Reviewing a nanobody against Cmr5

The surface this nanobody covers is largely helical, formed by stretches near the two ends of the target chain, and it mixes tyrosines and small hydrophobic residues with charged side chains. The target is the CRISPR type III-B/RAMP module-associated protein Cmr5. All structures and binding effects described here are computed, and none has been measured.

Target sequence: MNLEYEAAKTAHYIVKECEQGGISSREVENVITKTLGVLQENGIYGCIIYLYSLSDDKESNNIIISKLLQMLKLLGVETPVNVNDYENVLKFIIDNVCNDLEKLLMLKQLWEQTLVYARYASKARK

Starting nanobody: QVQLVESGGGLVQPGGSLRLSCAASRSISSSYVLGWYRQAPGKERESVASHLPRGGTFYADSVKGRFTISRDNAKNTVYLQMNSLKPEDTAVYYCTTFDISRDRISWGQGTQVTVSS

Co-folded model of the target and the binder:
Amino acid sequence: MNLEYEAAKTAHYIVKECEQGGISSREVENVITKTLGVLQENGIYGCIIYLYSLSDDKESNNIIISKLLQMLKLLGVETPVNVNDYENVLKFIIDNVCNDLEKLLMLKQLWEQTLVYARYASKARK
Amino acid sequence: QVQLVESGGGLVQPGGSLRLSCAASRSISSSYVLGWYRQAPGKERESVASHLPRGGTFYADSVKGRFTISRDNAKNTVYLQMNSLKPEDTAVYYCTTFDISRDRISWGQGTQVTVSS
């Protein structure tokens, strides 16, 4: 129950911050939709790689990964201290999430629901 | 697909209350996200309230504690109870449904709410 609320809250602020940064609703929806597809096909690890592999100048990717990583607190996992440190983020996820199947599945579901709600919110901007 | 018709808007003094209704042309699946958005003149449309598939609710910070979203499945109706209204709540209010499985949003035509002394 609380996780559904947290997913909706996080999704709201992802889209709101992208808006405030001047990112078009079409671009936000596109990035969210692709991110969701990668998460569904490749899991948490692939989703992180995808978000970090996009253009360094894209603020939407940075907003999305930052908000998604902050959700680790909901699973009792400390968040990584620096989202700009790509290799440390990946190692942290491997060591603290990927080695615990229950946490891995819960995080995937939580991120998936967040991105679904963010897609809705980005469509509603138009 | 689903047609949505809002009603209940109008002119009200600050501190007043209104209840908005949104009638749907067909039954609304429990798996849909239901929402209210608003747009003030010269501003972008913003989320006000959402009713989530498992029964949770989410509110924008500006309306939390004052507005309540609810649904009546028997009547195919979504409500927004608006209390302690402020001039900054003045906007056209839109009802939405989001069909997650089809990635489809439906909109009502909007109802005007004006909060003026």
């Amino acid at each position: 129950m609380n996780l559904e609320y947290e997913a909706a809250k996080t999704a709201h602020y992802i889209v709101k911050e992208c808006e405030q940064g001047g990112i078009s609703s079409r671009e936000v929806e596109n990035v969210i939709t692709k991110t969701l597809g990668v998460l569904q096909e490749n899991g948490i690890y692939g989703c992180i790689i995808y978000l970090y592999s996009l253009s360094d100048d894209k603020e939407s990717n940075n907003i999305i990964i930052s908000k998604l990583l902050q959700m680790l607190k909901l699973l009792g996992v400390e968040t990584p201290v620096n989202v700009n440190d790509y290799e440390n983020v990946l190692k942290f996820i491997i060591d603290n999430v990927c080695n615990d199947l229950e946490k891995l599945l819960m995080l995937k579901q939580l991120w998936e629901q967040t991105l679904v709600y963010a897609r809705y919110a980005s469509k509603a901007r138009k | 697909q689903v047609q949505l018709v809002e009603s209940g808007g109008g002119l009200v003094q600050p501190g007043g209350s209104l209840r908005l209704s949104c009638a749907a042309s067909r039954s609304i699946s429990s798996s849909y996200v239901l929402g209210w958005y608003r747009q003030a003149p010269g501003k972008e449309r913003e989320s006000v309230a959402s009713h989530l598939p498992r029964g949770g609710t989410f509110y924008a910070d500006s309306v939390k504690g004052r507005f309540t979203i609810s649904r009546d499945n028997a009547k195919n109706t979504v409500y927004l109870q608006m209390n302690s209204l402020k001039p900054e709540d003045t906007a056209v209010y839109y009802c939405t449904t989001f069909d997650i499985s089809r990635d489809r949003i439906s909109w009502g035509q909007g109802t005007q709410v004006t909060v003026s002394s």

Numbering runs sequentially along each chain, with no antibody scheme. Edits are always to the binder, and each mutant is built on and compared with the best design so far.

Where V33->L/D103->Y is made, predicted affinity falls sharply. The mutant has no reliable pose, so only the old contacts can guide us. V33 in CDR1 rests against the target's Y117 and Y120, while D103 in CDR3 forms salt bridges with its R119 and K123. Leucine may crowd the tyrosines, and a bulky ring may suit the basic patch poorly.

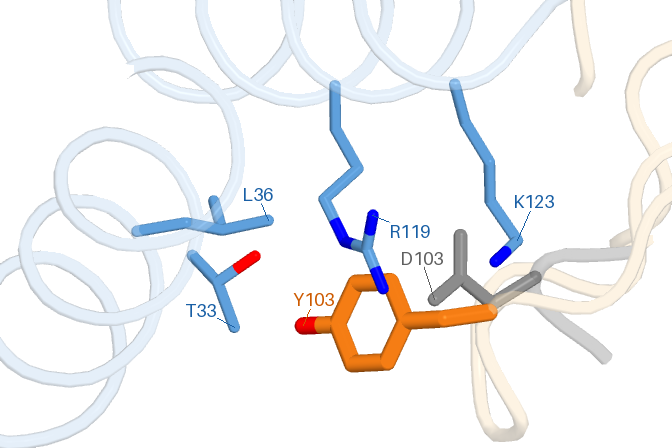
D103->Y beside target R119 and K123, with the old side chain gray, the new one orange and target residues blue. Here and below, any dashes link polar atoms that lie close in one sampled model; the description keeps to bonds found in a majority of the models.

Introduce S50->L/F58->R and what you get is a steep decline in predicted binding, with no dependable placement. In CDR2, S50 only grazes the target's Y120, but F58 lies across its Y5, K9 and H12. Arginine gives up that aromatic face and brings positive charge toward K9, a plausible cause, though the larger leucine could also contribute.

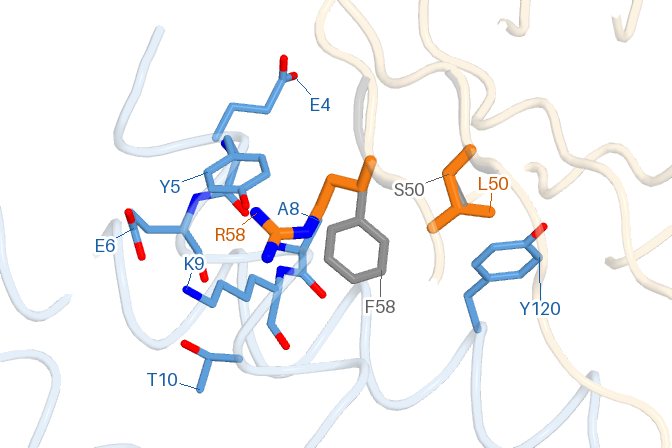
S50->L/F58->R overlaid on the earlier pose, with target Y5, K9 and Y120.

With G35->D/P53->Q, the binder likely ranks far below the best design so far. G35 in CDR1 skims the target's Y120, and P53 in CDR2 skims its E4 and Y117. Both become larger and polar, which could be costly in a confined space, but these faint contacts explain little and the new pose is uncertain.

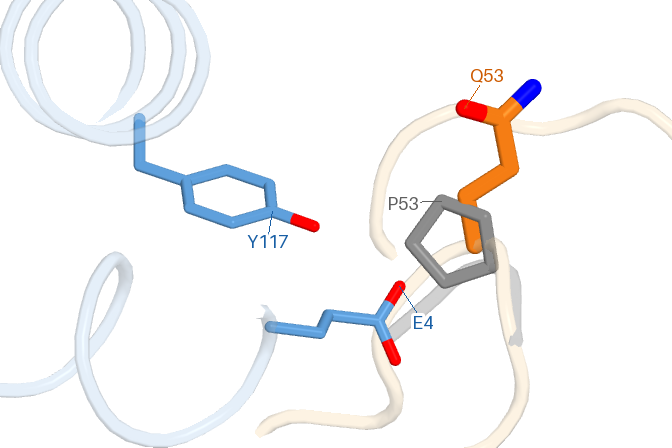
P53->Q near target E4 and Y117.

When G35->R/D103->I is applied, binding is predicted to weaken greatly, and the model cannot settle on a pose. Arginine needs much more room than glycine beside the target's Y120, and isoleucine cannot make polar bonds to its R119 or K123. Either could be responsible.

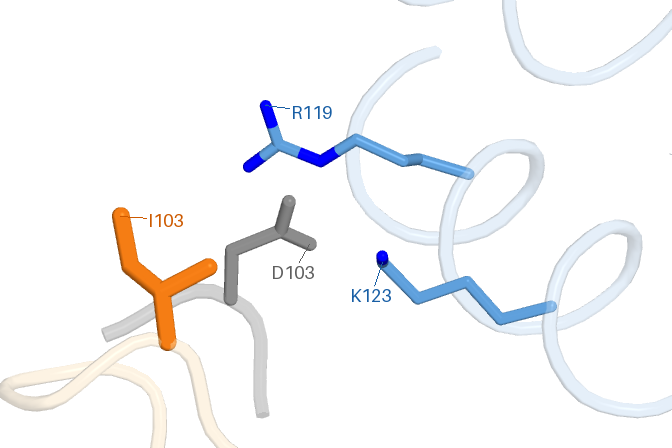
D103->I overlaid on the earlier pose, with target R119 and K123.

Against the best design so far, P53->L/I105->L likely wins on binding. L53 sits against the target's Y117 and makes backbone hydrogen bonds with E4 and Y117, perhaps because removing proline frees the loop and restores a backbone NH. In CDR3, L105 keeps the isoleucine's contacts with target Y120 and A124 and adds K123, which the binder's F98 now reaches too. Both edits carry forward, their shares of the gain unresolved.

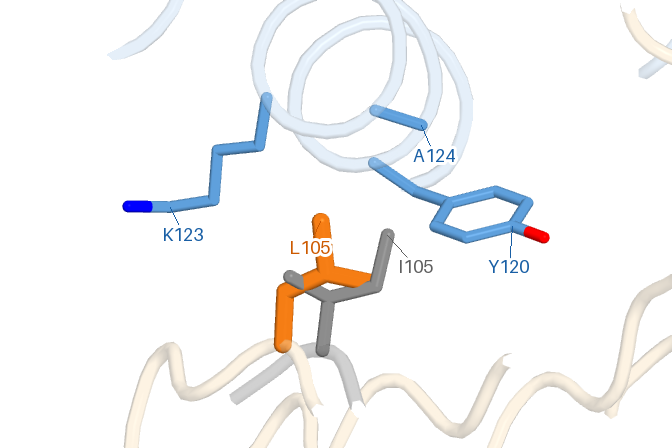
I105->L with target Y120, K123 and A124.

The predicted effect of L34->F/L52->D on binding is a large reduction, leaving no trustworthy pose. L52 in CDR2 nestles among the target's E4, A8 and Y117, so aspartate would remove hydrophobic contact and set one acid beside another. L34 in CDR1 hardly meets target Y120, and a ring there might instead disturb the binder's own core.

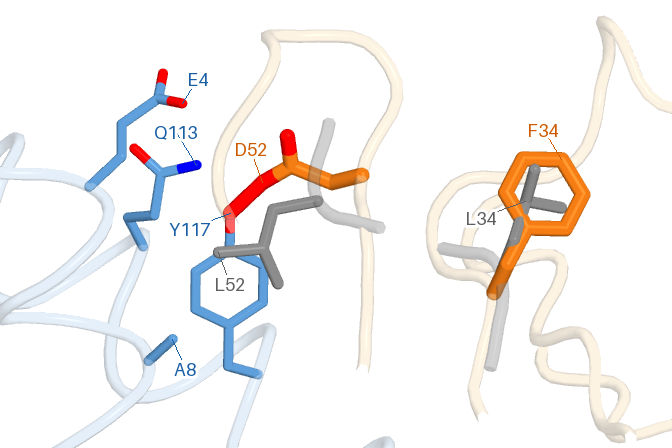
L34->F/L52->D with target E4, A8 and Y117.

Where R54->K/G56->S is made, computed affinity climbs. Both CDR2 positions keep their backbone hydrogen bonds to the target's E4, and lysine lies against it as arginine did. Serine adds a hydroxyl that bonds to target N2 and E4, and the binder's G55 gains a backbone bond to E4. This richer polar network probably explains the gain, although neither edit is tested alone. Both are kept.

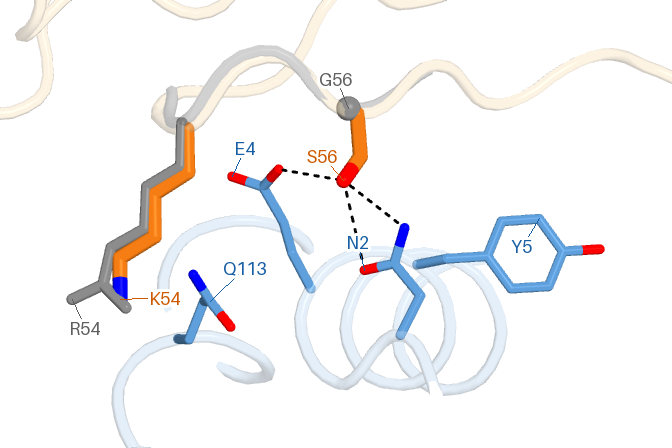
R54->K/G56->S with target N2, E4 and Y5.

Introduce L52->M/D103->G and the prediction is a severe decline in binding, without a credible pose. Methionine is hydrophobic but may fit the space by target A8 and Y117 less well than leucine. Glycine leaves no side chain to meet target R119 and K123, and may loosen CDR3.

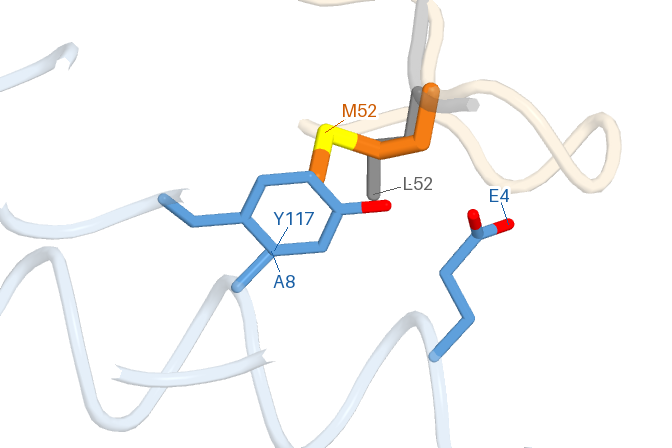
L52->M overlaid on the earlier pose, with target E4, A8 and Y117.

With F98->Y/I100->V, the binder likely ranks above the best design so far. In CDR3, Y98 keeps the ring against the target's Y120 and K123 and adds a hydrogen bond to R119, while the smaller V100 still touches target V116. The hydroxyl is the visible gain, though valine may help as well. The pair carries forward.

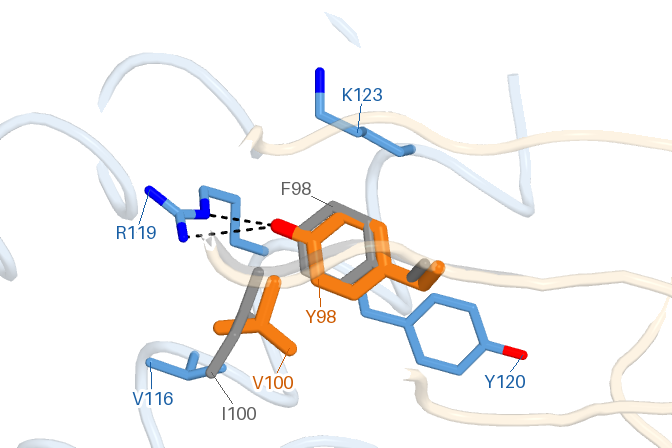
F98->Y/I100->V with target V116, R119, Y120 and K123.

When G35->D/L105->V is applied, the modelled hold on the target weakens greatly. D35 gains a hydrogen bond to the target's Y120, but the shorter V105 no longer reaches A124. Elsewhere, the binder's Y37, G55 and F58 lose contact with target Y120, E4 and A8 respectively. The new bond apparently cannot pay for a poorer fit across the interface.

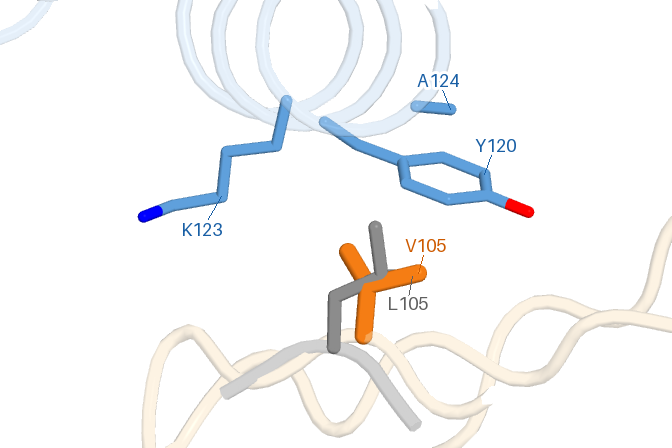
L105->V with target Y120, K123 and A124.

Against the best design so far, V33->W/L52->V likely loses heavily on binding, and its placement is unreliable. Both positions contact the target's Y117. Tryptophan may be too large there, while valine may be too short to fill the space beside target A8.

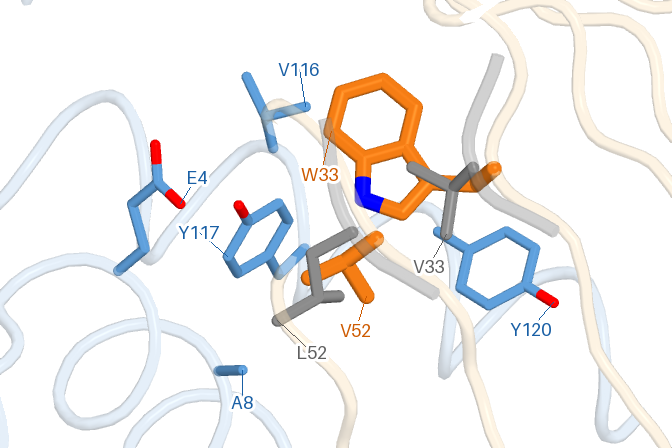
V33->W/L52->V with target A8, Y117 and Y120.

The expected effect of T96->A/Y98->F on binding is a reduction. Each edit removes a CDR3 hydroxyl, costing the hydrogen bond from T96 to target Y120 and that from Y98 to target R119, though the ring contacts remain. The binder's Y37 picks up a bond to Y120, but its D61 loses one to target Y13. The result suggests that at least one of the hydroxyls is useful.

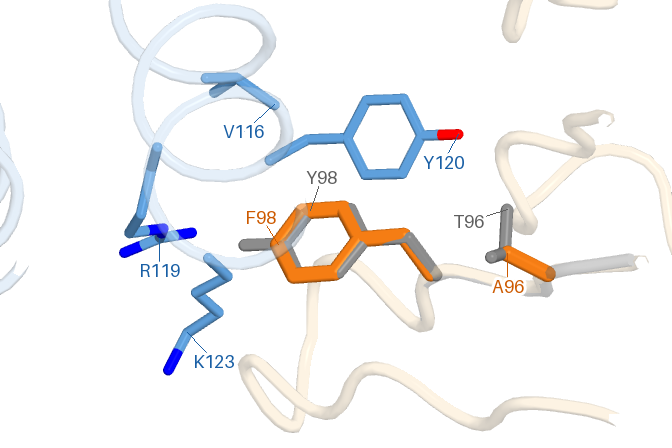
T96->A/Y98->F with target R119, Y120 and K123.

Where G55->S/D103->N is made, predicted affinity is roughly preserved. S55 loses the backbone bond to the target's E4. N103 trades the salt bridges for a hydrogen bond to target R119 and removes a like charge near target E29. The binder's V100 gains a backbone bond to R119, while its D61 and Y98 lose target Y13 and K123 respectively. A charge at 103 thus seems dispensable if a small polar group remains. Neither edit is kept.

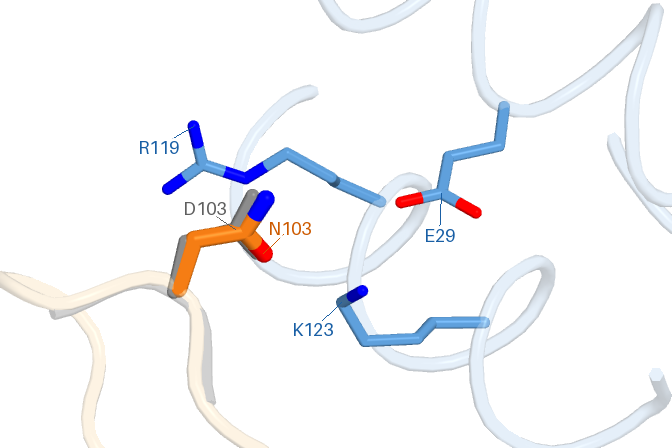
D103->N with target E29, R119 and K123.

Introduce T57->E/Y98->E and what you get is a large decline in predicted binding. Position 57 in CDR2 only brushes the target's Y5 either way. E98 forms a salt bridge with target K123 and still touches Y120, but loses the ring and the bond to R119. The binder's G55 also lets go of target E4, while its D103 gains a backbone bond to K123 and shifts away from E29. Charge pairing appears a poor substitute for tyrosine, though E57 may share the blame.

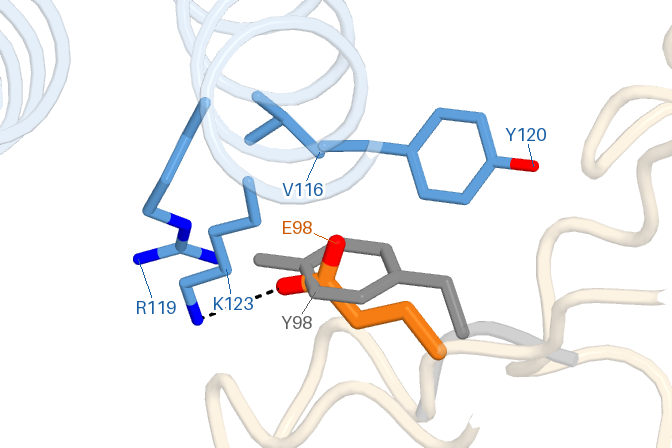
Y98->E with target R119, Y120 and K123.

With S50->K/L52->I, the binder likely ranks well below the best design so far, with no secure pose. Lysine puts a long, charged chain near the target's Y120, and isoleucine branches closer to the backbone than the leucine beside target A8 and Y117. Either may spoil a close fit.

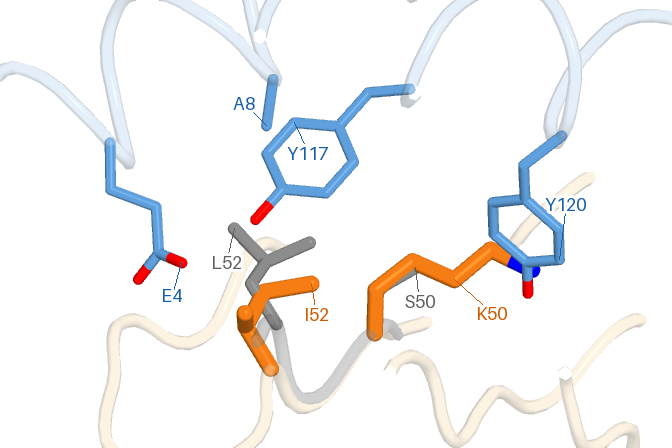
S50->K/L52->I overlaid on the earlier pose, with target A8, Y117 and Y120.

The best design overall combines P53->L/R54->K/G56->S/F98->Y/I100->V/I105->L. It is predicted to bind far better than the start, with a confidently modelled interface.

Final nanobody: QVQLVESGGGLVQPGGSLRLSCAASRSISSSYVLGWYRQAPGKERESVASHLLKGSTFYADSVKGRFTISRDNAKNTVYLQMNSLKPEDTAVYYCTTYDVSRDRLSWGQGTQVTVSS

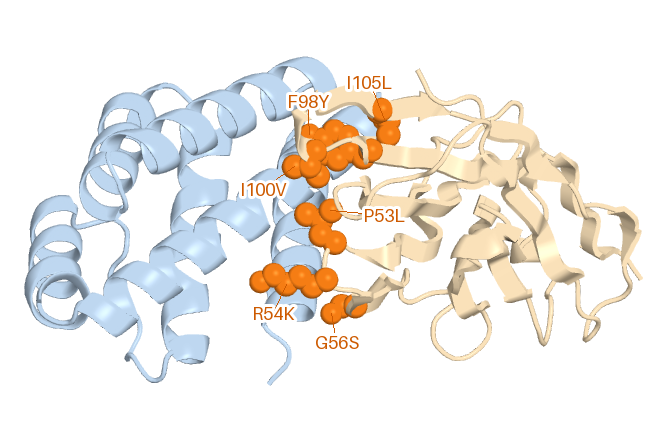
The final complex, with the target pale blue, the binder pale orange and side chains that differ from the start as orange spheres.

The predictions favor a binder that covers the target's Y117 and Y120 with well-fitted hydrophobic side chains and meets its E4 and R119 with hydrogen bonds. In CDR2, that means leucines at 52 and 53, backbone bonds to E4 along 53 to 56, a serine at 56, and F58 over target Y5, A8, K9 and H12. In CDR3, they favor T96 bonding to target Y120, Y98 reaching R119, valine at 100 against V116, aspartate or asparagine at 103, and leucine at 105 spanning Y120, K123 and A124.

They argue against enlarging V33, G35 or S50, replacing L52 even with a similar residue, shortening L105, or exchanging the rings at 58 and 98 for charges. All of these edits come in pairs, so each preference for a single position remains an inference.